Interviewer: The target is a bacterial DUF4304 domain-containing protein.

Its sequence is: MERAKGECCDEPNFVCKQVSAMMEKTTFKKAIGGVLKAARFANNGQSWFLDGDDSIVVLNLQKSDFDDKYYVNLGIWLKSLGAVAFPAENKCHIQVRLTSLFPGDAEMIEGACSGNASDEDLRTFVEFLRVKVAPFCADCVHTGALWSKIEGGEFKKALIMKIAKDCLDPSHKS

The starting minibinder is: MTKEEADIIIEKVKEYKEQGYNIGVSDERLIVYVIDNDDEVIESLAYFSDFTYEEVLEKIKEVI

Every structure discussed here, and every gain, loss or lack of change, is computed rather than measured.

What happens on mutating alanine 6 to isoleucine, in the binder's first helix?

Designer: Predicted affinity stays about the same, so the starting design remains the current lead. Ala6 only grazes the target's Phe66, while the larger isoleucine rests against that ring. The added hydrophobic contact brings no evident benefit.

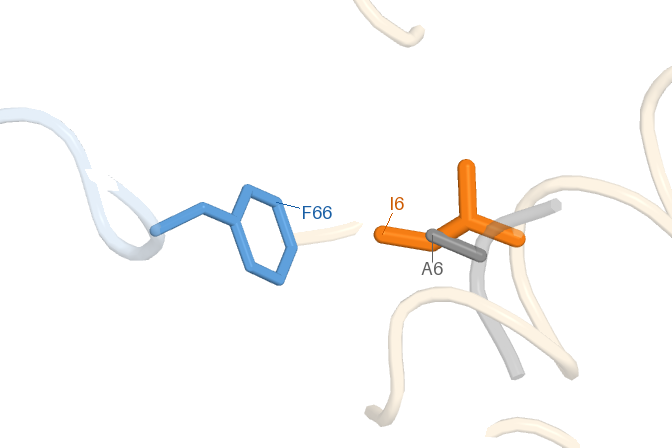
Alanine 6 to isoleucine beside target Phe66, with the old side chain gray, the new one orange and the target blue. Throughout, dashed lines are the polar contacts of just the one model drawn; the text counts only contacts that most of the models share.

Interviewer: And alanine 6 to valine?

Designer: That also leaves predicted binding essentially unchanged. Valine, like alanine, just brushes the target's Phe66. Alanine stays.

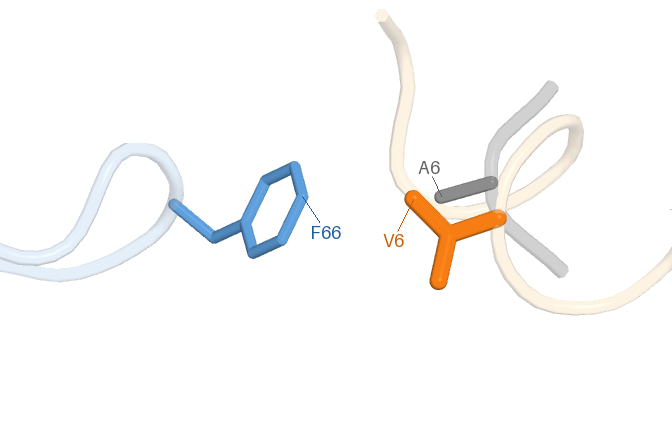
Alanine 6 to valine, with target Phe66.

Interviewer: What about glutamate 28 to aspartate, in a binder loop?

Designer: It is expected to help, and this mutant becomes the current lead. Both acids lie against the target's Arg97, make a backbone hydrogen bond to it, and hydrogen-bond to its Ser100. The shorter aspartate may hold that arrangement with less flexibility to give up. The gain comes even though binder Tyr47 and Asp50 lose their contacts with target Lys91.

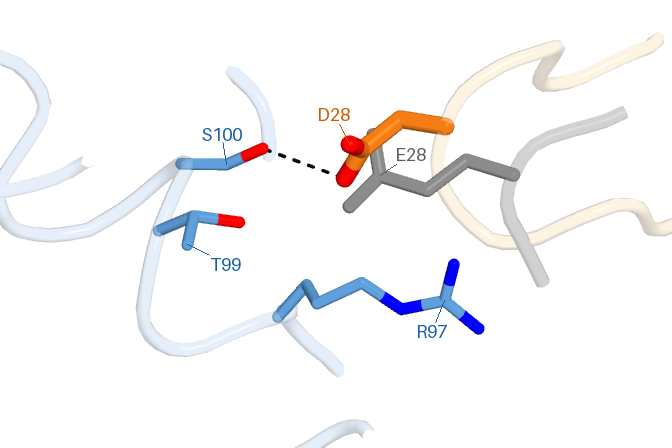
Glutamate 28 to aspartate, with target Arg97, Thr99 and Ser100.

Interviewer: Suppose we change aspartate 28 to tyrosine.

Designer: The mutant is far less likely to bind, by the model. Aspartate engages the target's Arg97 and Ser100, but with tyrosine no reliable bound structure emerges. A bulky, neutral ring probably suits this spot less than a compact acid.

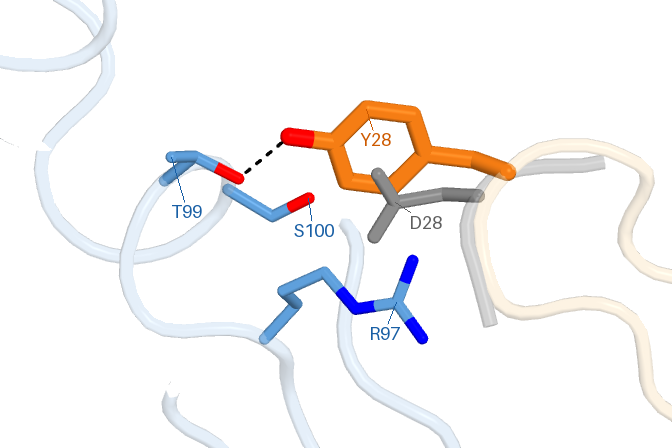
Aspartate 28 to tyrosine, with target Arg97, Thr99 and Ser100.

Interviewer: How do isoleucine 31 to methionine, aspartate 38 to glutamate and glutamate 43 to lysine fare together?

Designer: Predicted affinity increases, and all three enter the current lead. On the binder's second strand, Met31 settles against the target's Leu159, which isoleucine only skims. Loop residue 38 has no persistent target contact in either form, and third-strand residue 43 stays at the fringe of target Met161. Methionine's flexible reach is a plausible cause, but no mutation here is isolated.

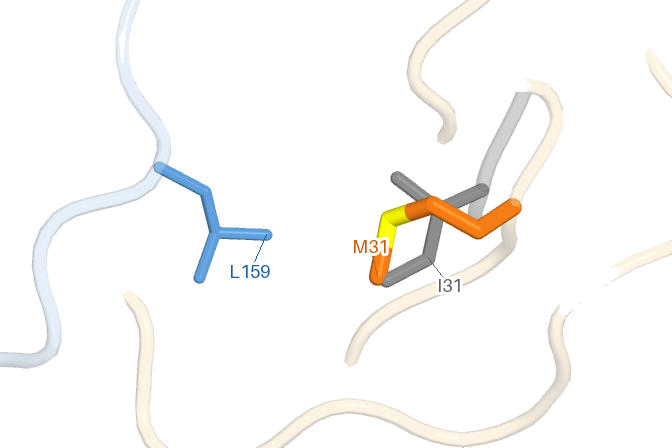
Isoleucine 31 to methionine, with target Leu159.

Interviewer: What about threonine 2 to serine, arginine 29 to lysine and isoleucine 42 to phenylalanine?

Designer: Together they are predicted to weaken binding greatly, leaving the binder's placement uncertain. Its loop residue Arg29 normally hydrogen-bonds to target Asn73, lies against Asn73 and Val96, and forms a salt bridge with Glu89, despite the like charge of Arg97 nearby. Binder Thr2 and Ile42 merely brush target Phe66 and Met161, respectively. Lysine may fail to replace arginine's branched hydrogen-bonding group, though any of the three could be responsible.

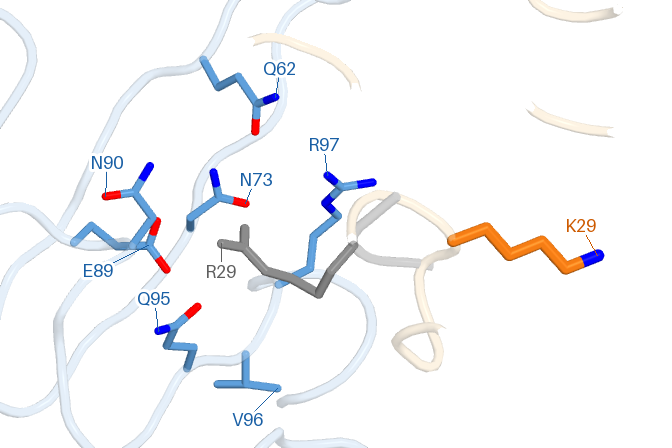
Arginine 29 to lysine, overlaid on the earlier design's pose, with target residues including Asn73, Glu89 and Arg97.

Interviewer: And serine 49 to threonine, in the loop after the binder's third strand?

Designer: That is expected to hurt. Either residue makes only glancing contact with the target's Gln62 and Asp65, so the contacts don't explain the loss.

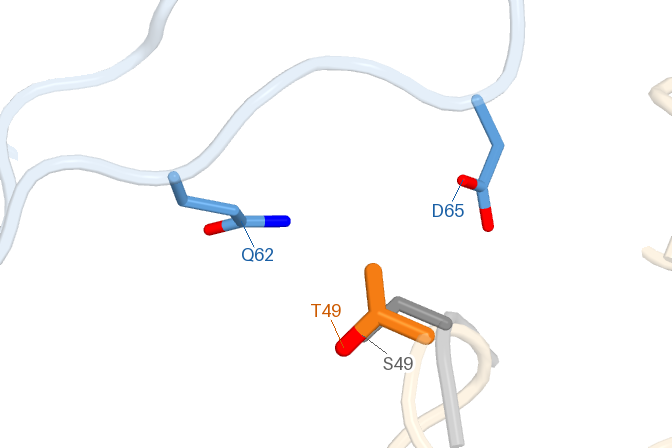
Serine 49 to threonine, with target Gln62 and Asp65.

Interviewer: What does threonine 2 to glutamate do?

Designer: Predicted affinity decreases. This position, near the binder's amino terminus, grazes the target's Phe66 before and after. The new charge gains no partner, but the contacts offer no clear cause.

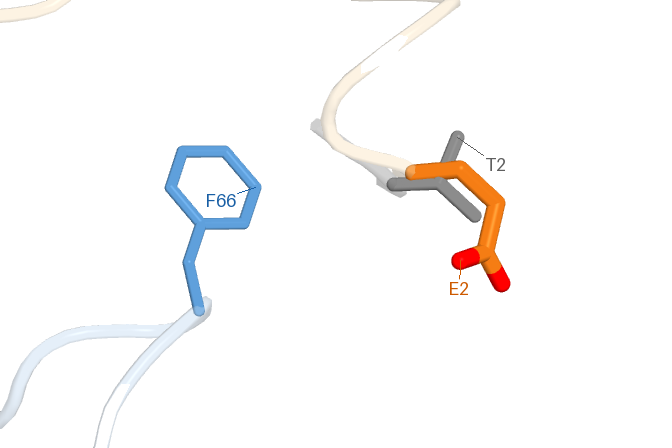
Threonine 2 to glutamate, with target Phe66.

Interviewer: How about tyrosine 47 to glutamate, on the binder's third strand?

Designer: It is predicted to diminish binding. Tyrosine leans on the target's Asn90 and hydrogen-bonds to its Gln95. Glutamate trades both for a hydrogen bond to Asn90, and binder Met31 also loses its packing against target Leu159. The ring seems to offer surface and reach that the acid lacks.

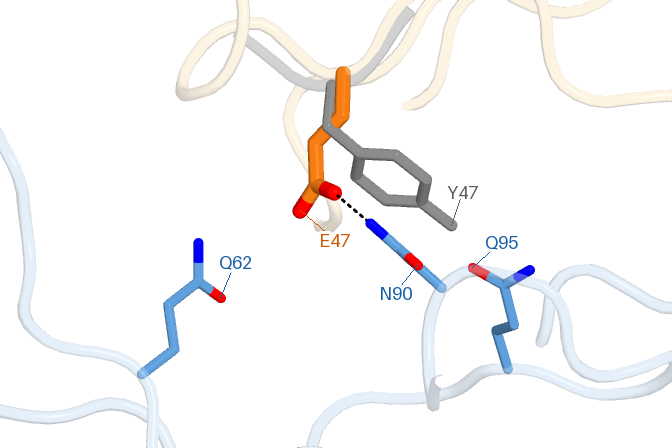
Tyrosine 47 to glutamate, with target Gln62, Asn90 and Gln95.

Interviewer: And next door, alanine 46 to phenylalanine?

Designer: Predicted affinity decreases sharply. Neither side chain keeps contact with the target, yet binder Asp28 loses its hydrogen bond to target Ser100. The large ring may disturb the binder's own packing and shift the interface indirectly.

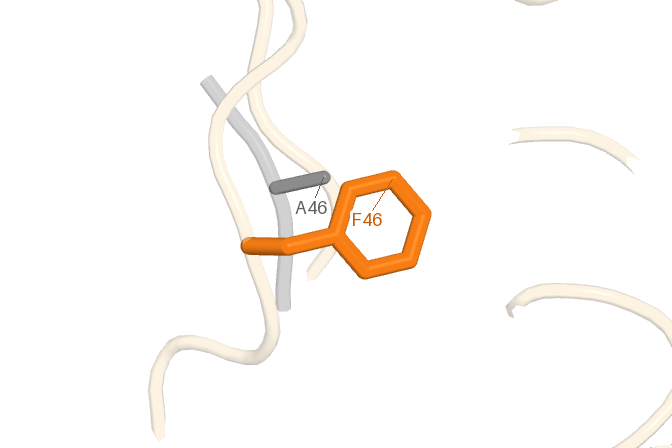
Alanine 46 to phenylalanine, with no target residue near enough to draw.

Interviewer: What follows from phenylalanine 48 to asparagine?

Designer: By the model, that mutant is much less likely to bind, and it has no dependable docked position. Binder loop residue Phe48 hardly meets the target's Asp65, so direct contact explains little. Perhaps its ring supports the binder's fold.

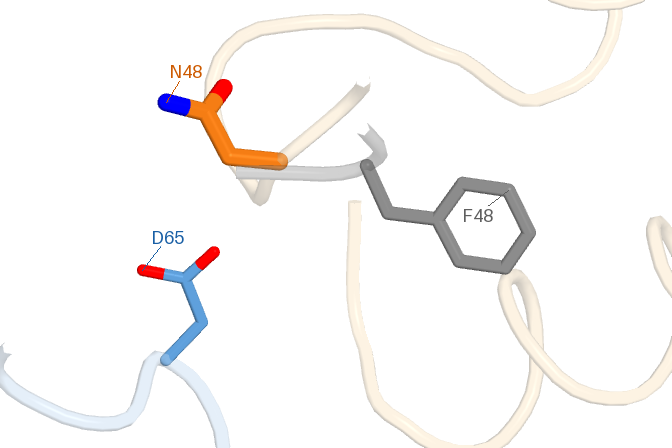
Phenylalanine 48 to asparagine, overlaid on the earlier design's pose, with target Asp65.

Interviewer: What about aspartate 36 to arginine, in another binder loop?

Designer: It is expected to hurt badly. Aspartate forms a salt bridge with the target's Lys162, whereas the mutant cannot be placed with confidence. Reversing the charge plausibly turns attraction into repulsion.

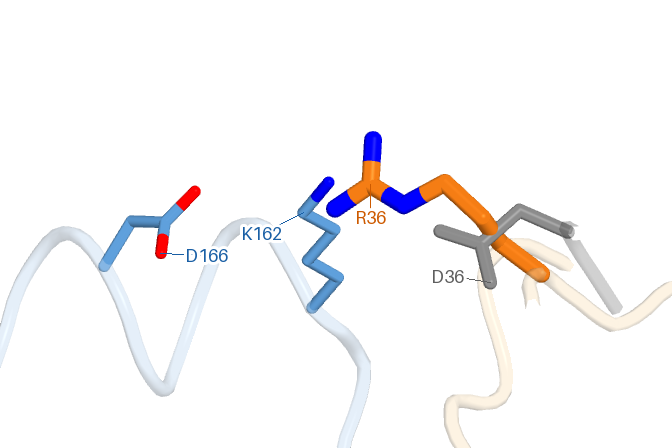
Aspartate 36 to arginine, overlaid on the earlier design's pose, with target Lys162 and Asp166.

Interviewer: And serine 49 to phenylalanine?

Designer: This is predicted to boost binding, and it joins the current lead. Where serine only skims the target's Gln62 and Asp65, phenylalanine nestles against both, plus Ser64, Phe66 and Tyr71. A broad ring apparently covers a patch that serine and threonine are too small to fill.

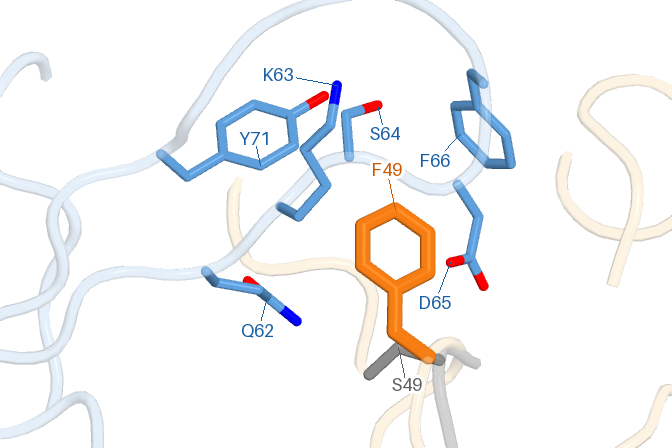
Serine 49 to phenylalanine, with target residues including Gln62, Phe66 and Tyr71.

Interviewer: Back in the first helix, what does alanine 6 to proline do?

Designer: It is predicted to weaken binding severely. In the current lead Ala6 sits against the target's Phe66, and proline does too. However, binder Leu30 and Met31 lose their packing against target Phe66 and Leu159, respectively, although binder Arg29 gains a hydrogen bond to target Asn73. Since isoleucine and valine are tolerated, proline's tendency to disrupt helices is the likely cause.

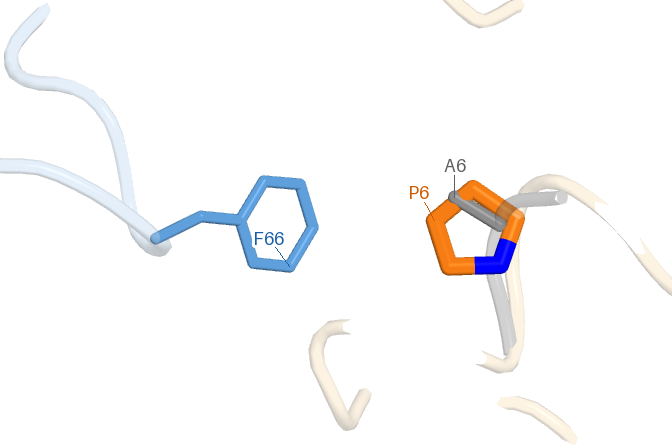
Alanine 6 to proline, with target Phe66.

Interviewer: Take lysine 43 to glutamate, tyrosine 47 to threonine and phenylalanine 49 to leucine together.

Designer: Predicted affinity decreases steeply, with no trustworthy bound arrangement. In the current lead, Lys43 grazes target Met161, Tyr47 rests on target Asn90, and Phe49 covers the patch around target Phe66. Removing both rings may cost too much packing, but the three effects cannot be separated.

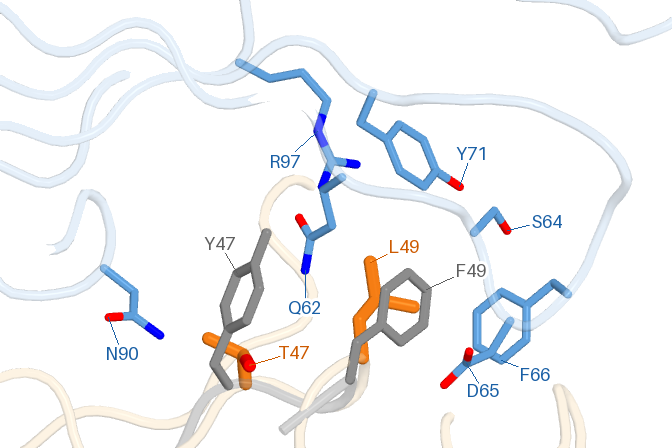
Phenylalanine 49 to leucine and tyrosine 47 to threonine, with target residues including Phe66, Tyr71 and Asn90.

Interviewer: How about serine 26 to asparagine, on the binder's first strand?

Designer: The mutant is more likely to bind, by the model, and becomes the current lead. Serine has no lasting target contact, while asparagine hydrogen-bonds to the backbone of the target's Lys157. Its longer amide side chain appears to bridge the gap.

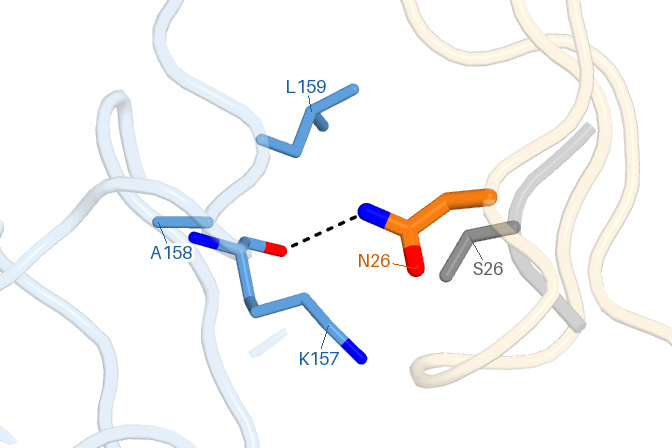
Serine 26 to asparagine, with target Lys157, Ala158 and Leu159.

Interviewer: And aspartate 28 to threonine, leucine 30 to glutamine and aspartate 50 to methionine?

Designer: That combination is predicted to diminish binding greatly. Thr28 keeps the backbone hydrogen bond to target Arg97, but loses the packing there and the bond to target Ser100. On the second strand, Gln30 still lies against target Phe66, as leucine does. Loop residue 50 goes from hydrogen-bonding with target Asn90 to scarcely reaching it. Binder Phe49 also loses its packing against target Ser64, Asp65 and Phe66. No single mutation can be assigned the blame.

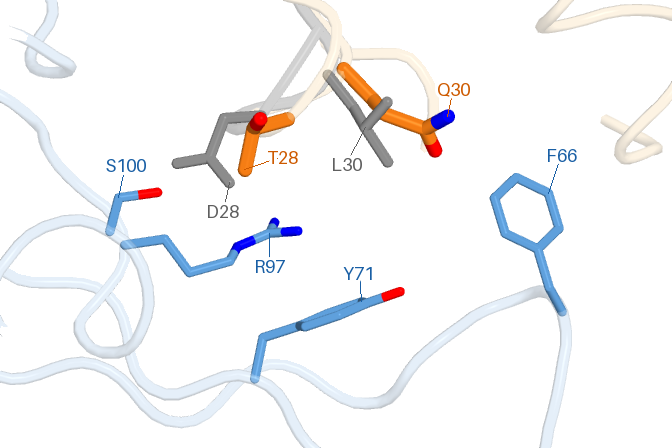
Aspartate 28 to threonine and leucine 30 to glutamine, with target Phe66, Tyr71, Arg97 and Ser100.

Interviewer: Which design comes out best overall?

Designer: The one carrying Asn26, Asp28, Met31, Glu38, Lys43 and Phe49. It is predicted to bind far better than the start, with a confidently modelled interface.

Its sequence is: MTKEEADIIIEKVKEYKEQGYNIGVNDDRLMVYVIDNEDEVIKSLAYFFDFTYEEVLEKIKEVI

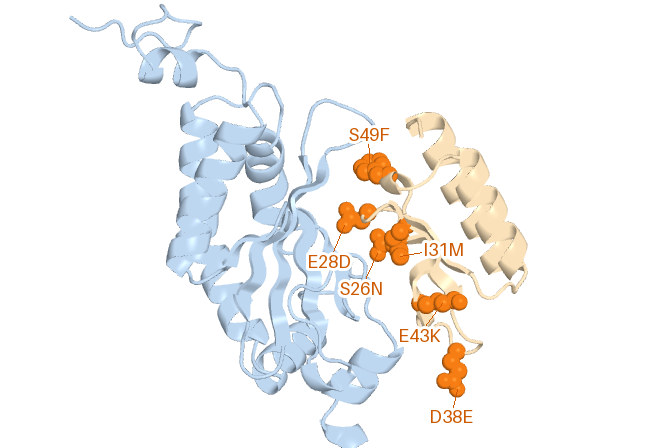
The final complex, with the target pale blue, the binder pale orange and side chains that differ from the start as orange spheres.

Interviewer: So what does this target want from a binder?

Designer: The predictions favor covering two hydrophobic areas. Around target Phe66, they favor an aromatic ring at binder position 49, alongside Lys3, Ala6 and Leu30. Around target Leu159, the binder supplies Met31, Tyr33 and Val41, which also pairs its backbone with that of target Lys162.

For polar contacts, they favor a short acid at binder position 28 for target Arg97 and Ser100, asparagine at 26 for the target's Lys157 backbone, and tyrosine at 47 for target Asn90 and Gln95. Binder Arg29 and Glu40 supply salt bridges to target Glu89 and Lys165.

They disfavor proline at binder position 6, bulky rings at 28 or 46, glutamate at 2 or 47, asparagine at 48 and threonine at 49. Arginine at 36 is also disfavored, even though Asp36's salt bridge is absent from the final model.